Side-chain variation in a minibinder against a META domain

The site on this META domain from Chryseobacterium taklimakanense poses a problem of mixed chemistry. Aromatic and aliphatic side chains lie among small polar groups and charges of both signs, so a partner has to cover nonpolar surface without stranding groups that would otherwise bond to water. All structures and binding effects described here are computed, and none has been measured.

Target sequence: MNKVFSLLLGILLSLALQSCSPQKLPPGEFQRQWMMVAYKDYSKAFLTESKAQIDLSPVKSTRYGAFMGCNRMFLSADFFKNGTVKFSDAGSTMMYCEGRMDLESDFAKDLPTMTKYKIEGHNLTLSNEKGIEMKFIAADWD

Starting binder sequence: GDKKIYLYYIYFFDKDGNEKTLPVKVESDEEFRPPTKEEIREQARKDMPEYREDVERFLKGYFR

Predicted structure:
């Protein structure tokens, strides 16, 4: 009785420790330069003209970049094997660009709210529970 | 070369999840040299001391 109970308790503790936190996605497919192709009501032409992008390509740094047509932005990101993502804290340069501020303002507000990602070949989709999506294609996609 | 003042916005979240902005001036001869951890910490100490713990959480996450 006590030996079987102790063994089961040990197994349960081992399982709990193994599942304490989600595993991070290894470096690889997510670490690319991602060009934005769909977001809110912005036209694809406007996104392309703005060169809207998230640069996740650095492999030796957790400091990533973004650009939505005006300011150079900084961010960090954690991608997890379970399909979740966390974007932490963005900073930026401080410039005013007539006609280009709405996209970067919306992006800066929405990016930290993204909770899920999907990578399908050369396509990245970020989304949250409110139904906001950001869609990207890899910059090196031919 | 000549040093100039460049202005950067640092965005972080408080305990309630509200986004806060810390302006940081950097004197540099480089056009794009984002603030260092220590520059952000010192500016936060001066301008937003009530957010010290929130800023330290930001620094730990961004400069990990």
């Amino acid at each position: 009785m006590n030996k079987v109970f102790s063994l089961l308790l040990g197994i349960l503790l081992s399982l709990a420790l193994q599942s304490c936190s989600p595993q991070k996605l290894p470096p690889g497919e997510f670490q690319r330069q991602w060009m934005m192709v769909a977001y809110k009501d912005y036209s694809k032409a406007f996104l392309t003209e703005s060169k809207a992008q998230i640069d996740l390509s650095p492999v030796k740094s957790t400091r990533y970049g973004a650009f939505m047509g005006c300011n150079r932005m900084f961010l960090s990101a954690d991608f997890f094997k379970n399909g979740t993502v966390k974007f932490s804290d963005a900073g930026s340069t401080m410039m005013y660009c007539e006609g280009r501020m709405d996209l970067e303002s919306d992006f800066a507000k929405d990016l930290p709210t993204m909770t899920k990602y999907k990578i399908e070949g050369h396509n990245l989709t970020l989304s949250n529970e409110k139904g906001i999506e950001m869609k990207f294609i890899a910059a090196d996609w031919d | 070369g000549d040093k100039k003042i460049y202005l950067y916005y640092i965005y972080f979240f408080d305990k309630d999840g509200n986004e806060k902005t810390l302006p940081v001036k950097v004197e540099s001869d480089e056009e794009f040299r984002p603030p260092t951890k220590e520059e952000i910490r010192e500016q936060a100490r001066k301008d937003m001391p009530e957010y010290r713990e929130d800023v330290e959480r930001f620094l730990k996450g961004y400069f990990r």

The starting binder has 64 residues and cannot be placed reliably on the target. Each mutant is made from, and compared with, the template, meaning the best design so far. Residues belong to the binder unless marked as the target's.

1. F13K in the first strand and F58Y in the second helix give a poorer predicted binder. One mutation trades a ring for a flexible cation, and the other adds a hydroxyl to a ring. Neither mutant nor template has a dependable pose, so contacts cannot explain the result, and the starting design remains the template.

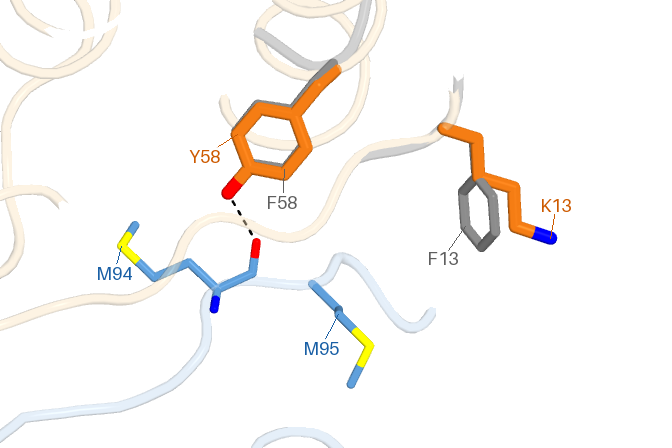
F58Y and F13K with target M94 and M95, the old binder laid onto the new pose; old side chains are gray, new ones orange and target residues blue. Throughout, dashed lines are the polar contacts of just the one model drawn; the text follows the consensus of the predictions, so the two can differ.

2. L7Y in the first strand, paired with F32E in a loop, is inferior by the score. Position 7 becomes larger and aromatic, while position 32 exchanges a hydrophobic ring for a carboxylate, which is costly to bury. The placement is again too uncertain to support a structural explanation, and neither mutation is kept.

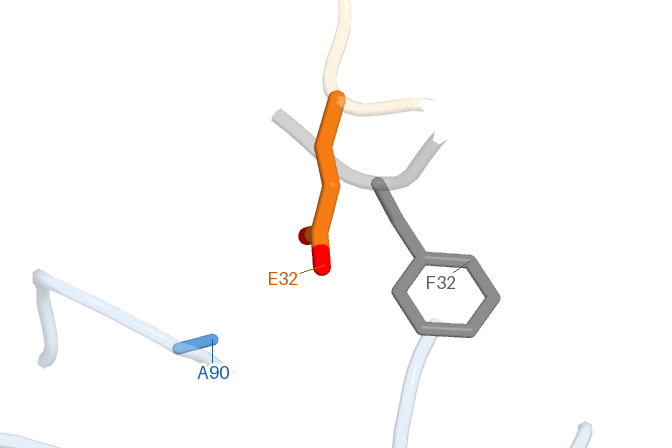
F32E with target A90, the old binder laid onto the new pose.

3. With L7H and the C-terminal mutation R64E, predicted affinity rises. The binder now takes a defined pose, in which the H7 imidazole lies against target M94, whose flexible thioether side chain is a good partner for a flat ring. E64 makes no persistent contact. That points to H7 as the useful change, although a longer-range effect of the charge reversal cannot be excluded. This mutant becomes the template.

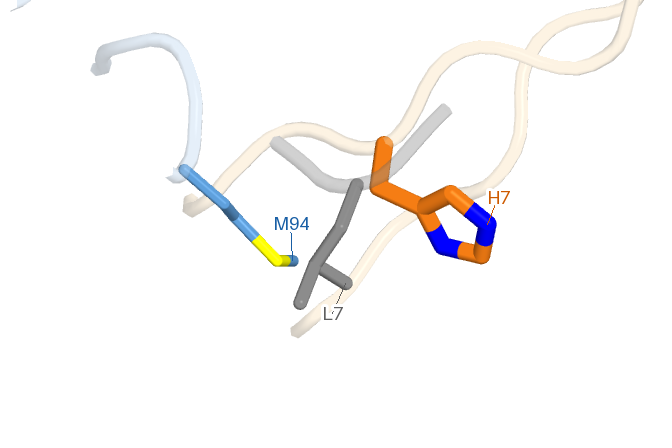
L7H shown with target M94.

4. E19L in the second strand and P34F in a loop are predicted to be severely damaging. In the template, E19 has no lasting contact with the target, whereas P34 rests against target R63 and F74. The mutant has no reliable pose. Proline offers a compact ring and restrains the backbone, so phenylalanine may disturb both fit and loop shape, but this pair cannot separate the two mutations.

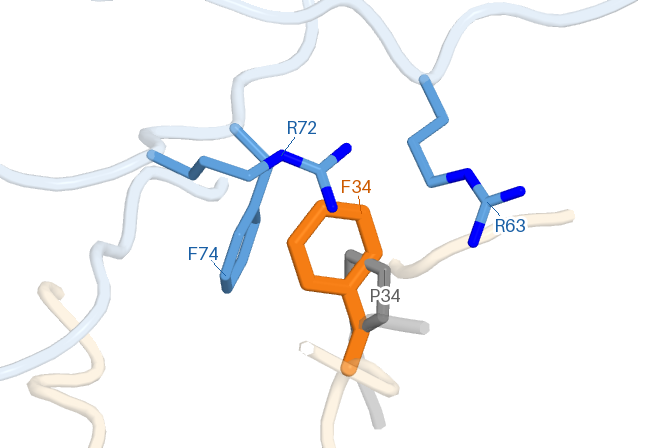
P34F with target R63, R72 and F74.

5. Y9K in the first strand, together with P34F, gives a much poorer predicted binder. Y9 in the template forms a main-chain hydrogen bond with target S92 and leans on target M94. Lysine could in principle make the same backbone bond, but the mutant cannot be positioned well enough to tell. The loss could come from the strand, the loop or both.

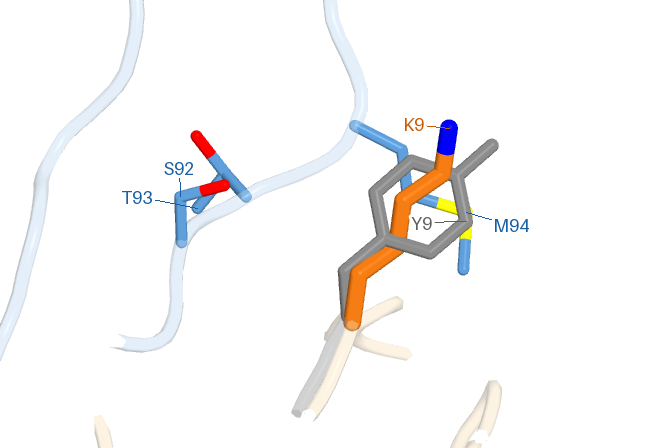
Y9K with target S92, T93 and M94, the mutant laid onto the template's pose.

6. Y9R with P34L is expected to reduce affinity sharply. The defined pose disappears, and with it any clear view of position 9 against target S92 and M94, or position 34 against target R63 and F74. Leucine is nonpolar and smaller than phenylalanine, so if the loop is responsible, hydrophobicity alone does not replace proline.

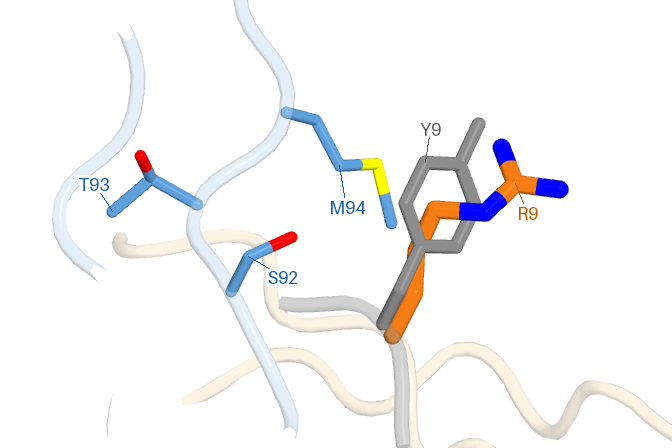
Y9R with target S92, T93 and M94, the mutant superposed on the template's pose.

7. When F13R is combined with P34F, predicted affinity falls steeply. The template's F13 lies against target D89, where a cation would seem a more natural neighbour than a phenyl ring. The mutant settles into no trustworthy pose, however, so no such pairing can be assessed. Replacement of P34 is the feature shared with the previous three mutants, and mutant 3 stays the template.

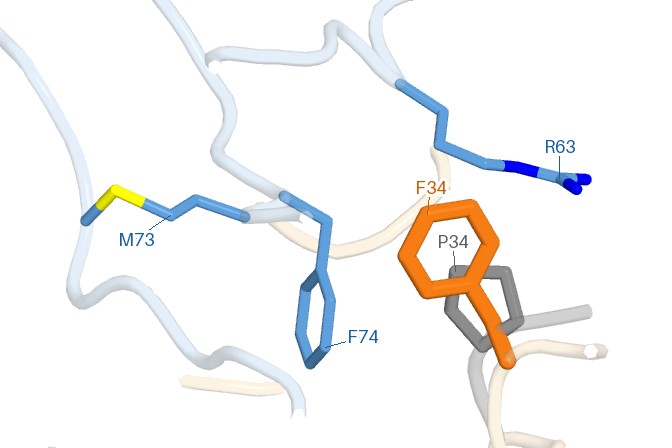
P34F with target R63, M73 and F74.

8. Y9K and F13R together make a far better predicted binder. K9 retains the backbone hydrogen bond to target S92 and the contact with target M94, so neither requires a ring. R13 forms a salt bridge with target D89, which F13 merely lay against, and donates a hydrogen bond to the backbone of target K109. Between them, Y11 gains contact with target A108 while giving up its contact with target G91 and its hydrogen bond to target S92. The guanidinium's new partners are the likeliest source of the gain, though its effect is not isolated. Both mutations fared badly alongside P34F, which casts further suspicion on that change. Both now enter the template.

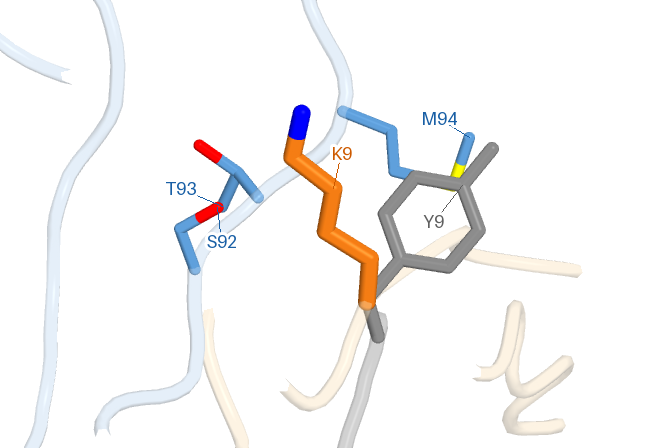
Y9K beside target S92, T93 and M94.

9. E19L and P34F, repeated on the new template, are far inferior by the score. This time there is a pose to inspect. E19 only grazes target A108 and K109, while L19 settles against that lysine. F34 still reaches target R63 and F74, but nearby F32 loses its contact with target F74. The bulkier residue plausibly rearranges the loop at its neighbour's expense.

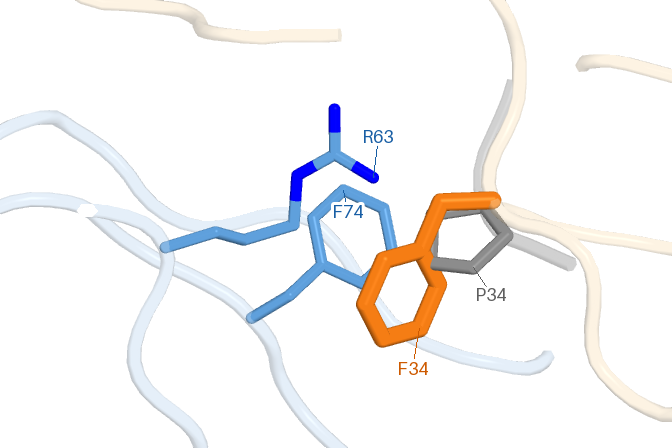
P34F beside target R63 and F74.

10. H7L, which restores the starting leucine, and P34F are together expected to reduce affinity greatly. In the current template, H7 both touches the side chain of target M94 and pairs with its backbone. The mutant lacks a credible placement. Since it alters the strand and the loop at once, it says little about the separate value of histidine.

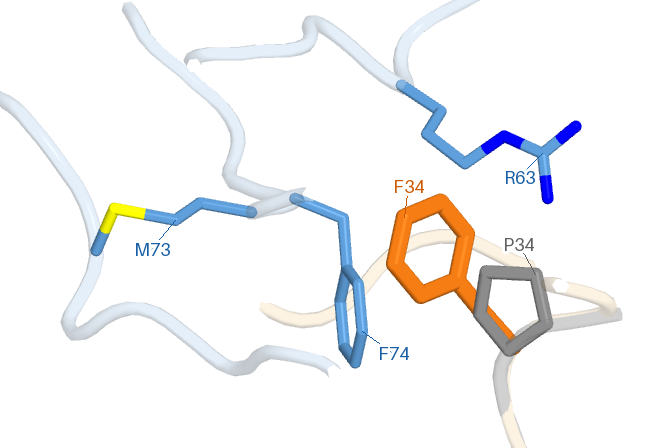
P34F with target R63, M73 and F74, the mutant laid onto the template's pose.

11. P34F with E64R is predicted to be strongly damaging. The template's E64 only brushes target T62, so there is little direct contact to lose at the terminus, whereas P34 sits against target R63 and F74. No dependable pose survives. The loop mutation is the more probable cause, given how its other pairings behave.

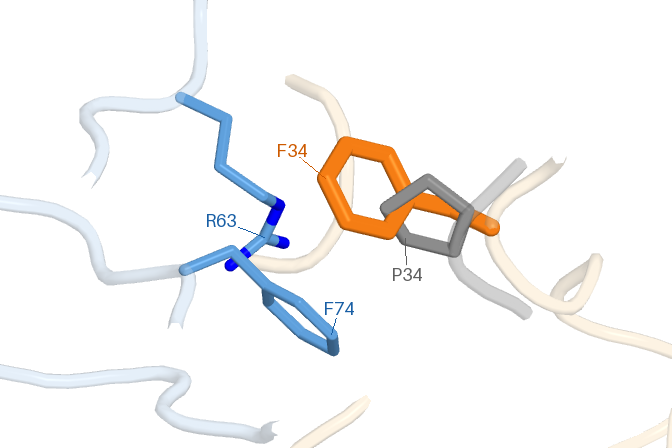
P34F shown with target R63 and F74.

12. R13K and F32P yield a much poorer predicted binder. Lysine keeps the charge that suits target D89, but lacks the broad guanidinium with which R13 can also reach the backbone of target K109. Proline removes the phenyl ring that lies among target R72, F74 and T93, and constrains the loop. Either loss could matter, and the mutant's position is too uncertain to distinguish them.

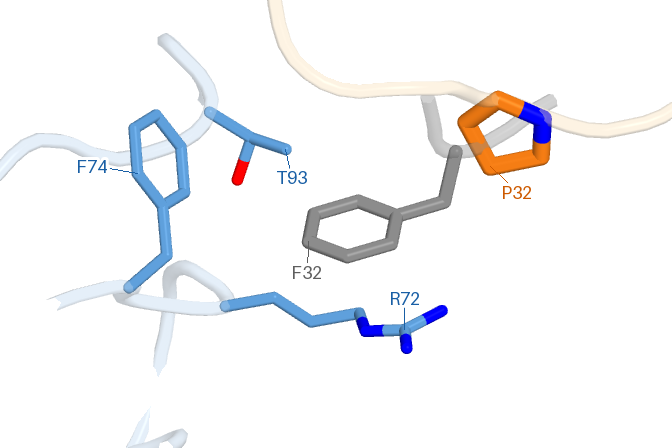
F32P with target R72, F74 and T93, the mutant superposed on the template's pose.

13. With R13Y and E19V, predicted affinity falls a long way. Y13 preserves the hydrogen bond to the backbone of target K109 and adds contact with target P112, but the salt bridge to target D89 is gone. V19, like the glutamate before it, scarcely reaches target K109. Elsewhere, Y11 regains target G91 and P35 leaves target F74. The new packing apparently does not repay the lost charge pair, although valine and the shifted loop may contribute.

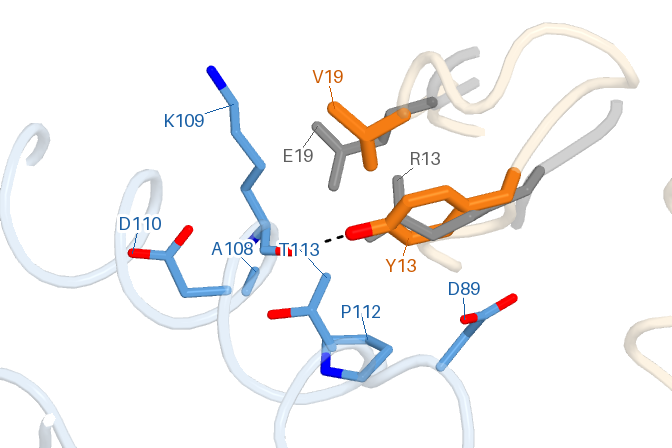
R13Y and E19V with target D89, A108, K109 and P112 among the residues drawn.

14. E19L with E64R is predicted to be advantageous. L19 turns a glancing approach to target A108 and K109 into packing against the lysine, whose methylene groups offer nonpolar surface. R64 exchanges a marginal touch on target T62 for a position near target R63, where like charges should repel. Leucine is therefore the more plausible benefit, though the two are not separated. Both are carried forward, and their success here suggests that P34F was the liability in mutants 9 and 11.

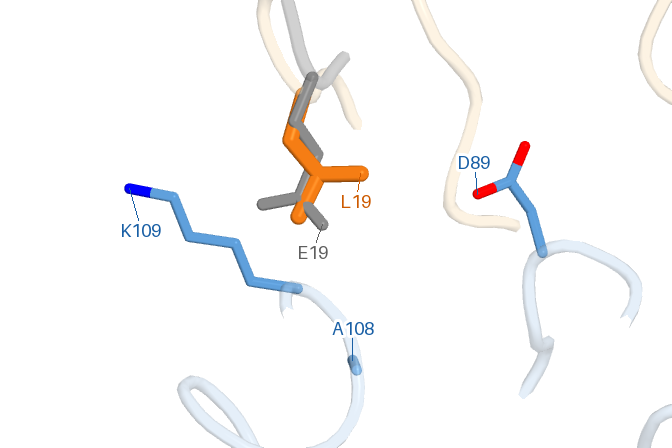
E19L with target D89, A108 and K109.

15. K9R plus F32P is far inferior by the score. R9 keeps the backbone bond to target S92 and the packing against target M94, and even adds a salt bridge to target E104. P32, however, has no sustained contact where F32 engaged target R72, F74 and T93. Losing that aromatic packing probably outweighs anything the new ion pair provides, and the template stands.

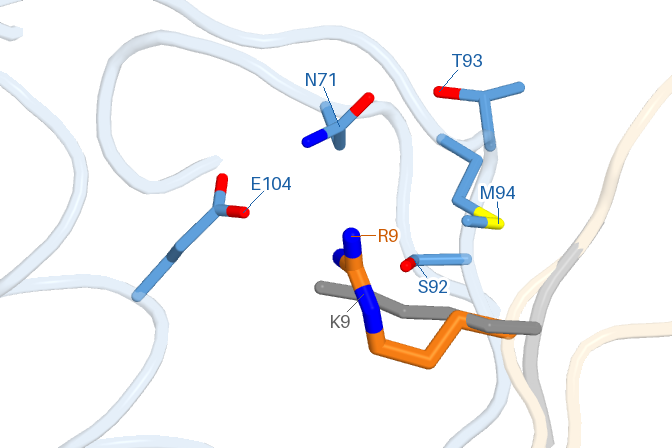
K9R with target N71, S92, T93, M94 and E104.

16. K9N and P34Y are expected to reduce affinity substantially. Asparagine offers less aliphatic surface than lysine for target M94, and tyrosine puts another large ring where P34 meets target F74. The mutant has no well-defined pose, so these remain chemical inferences, but the result matches every other replacement of P34.

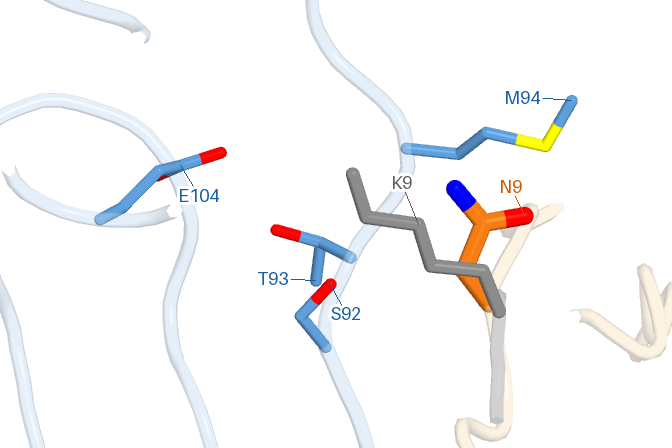
K9N with target S92, T93, M94 and E104.

The best design overall is mutant 14, a far better predicted binder than the start, with a confidently modelled interface. It carries L7H, Y9K, F13R and E19L, while position 64 has returned to its original arginine.

Final binder sequence: GDKKIYHYKIYFRDKDGNLKTLPVKVESDEEFRPPTKEEIREQARKDMPEYREDVERFLKGYFR

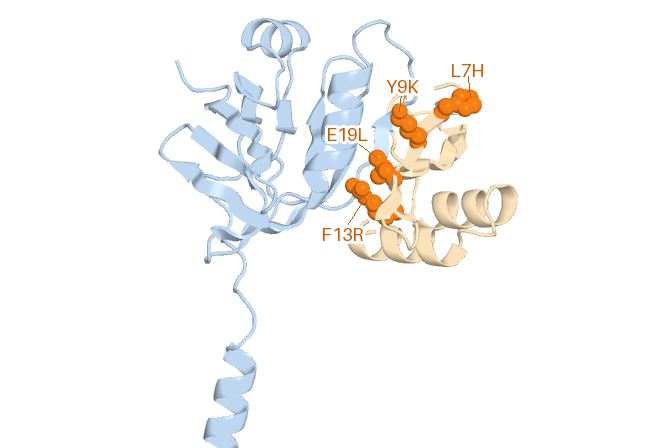
The final complex, with the target pale blue, the binder pale orange and the side chains that differ from the start as orange spheres.

For this target, the predictions favor a binder strand that pairs with the target's backbone, here H7 with target M94, K9 with target S92 and Y11 with target A90. Histidine at 7 and a long side chain at 9, helped by P23, cover target M94. At 13 they favor arginine, which serves both target D89 and the backbone of target K109, and at 19 a leucine that can lie against that lysine. These preferences are all inferred from paired mutations.

The other requirement appears to be a nonpolar enclosure for target F74, supplied by Y8, I10, F32, P34, P35 and Y62. The predictions favor keeping phenylalanine at 32 and proline at 34, since every mutant that replaces either is inferior. They argue against proline or glutamate at 32, larger hydrophobic residues at 34, and giving up arginine at 13, while either charge seems tolerable at the C terminus.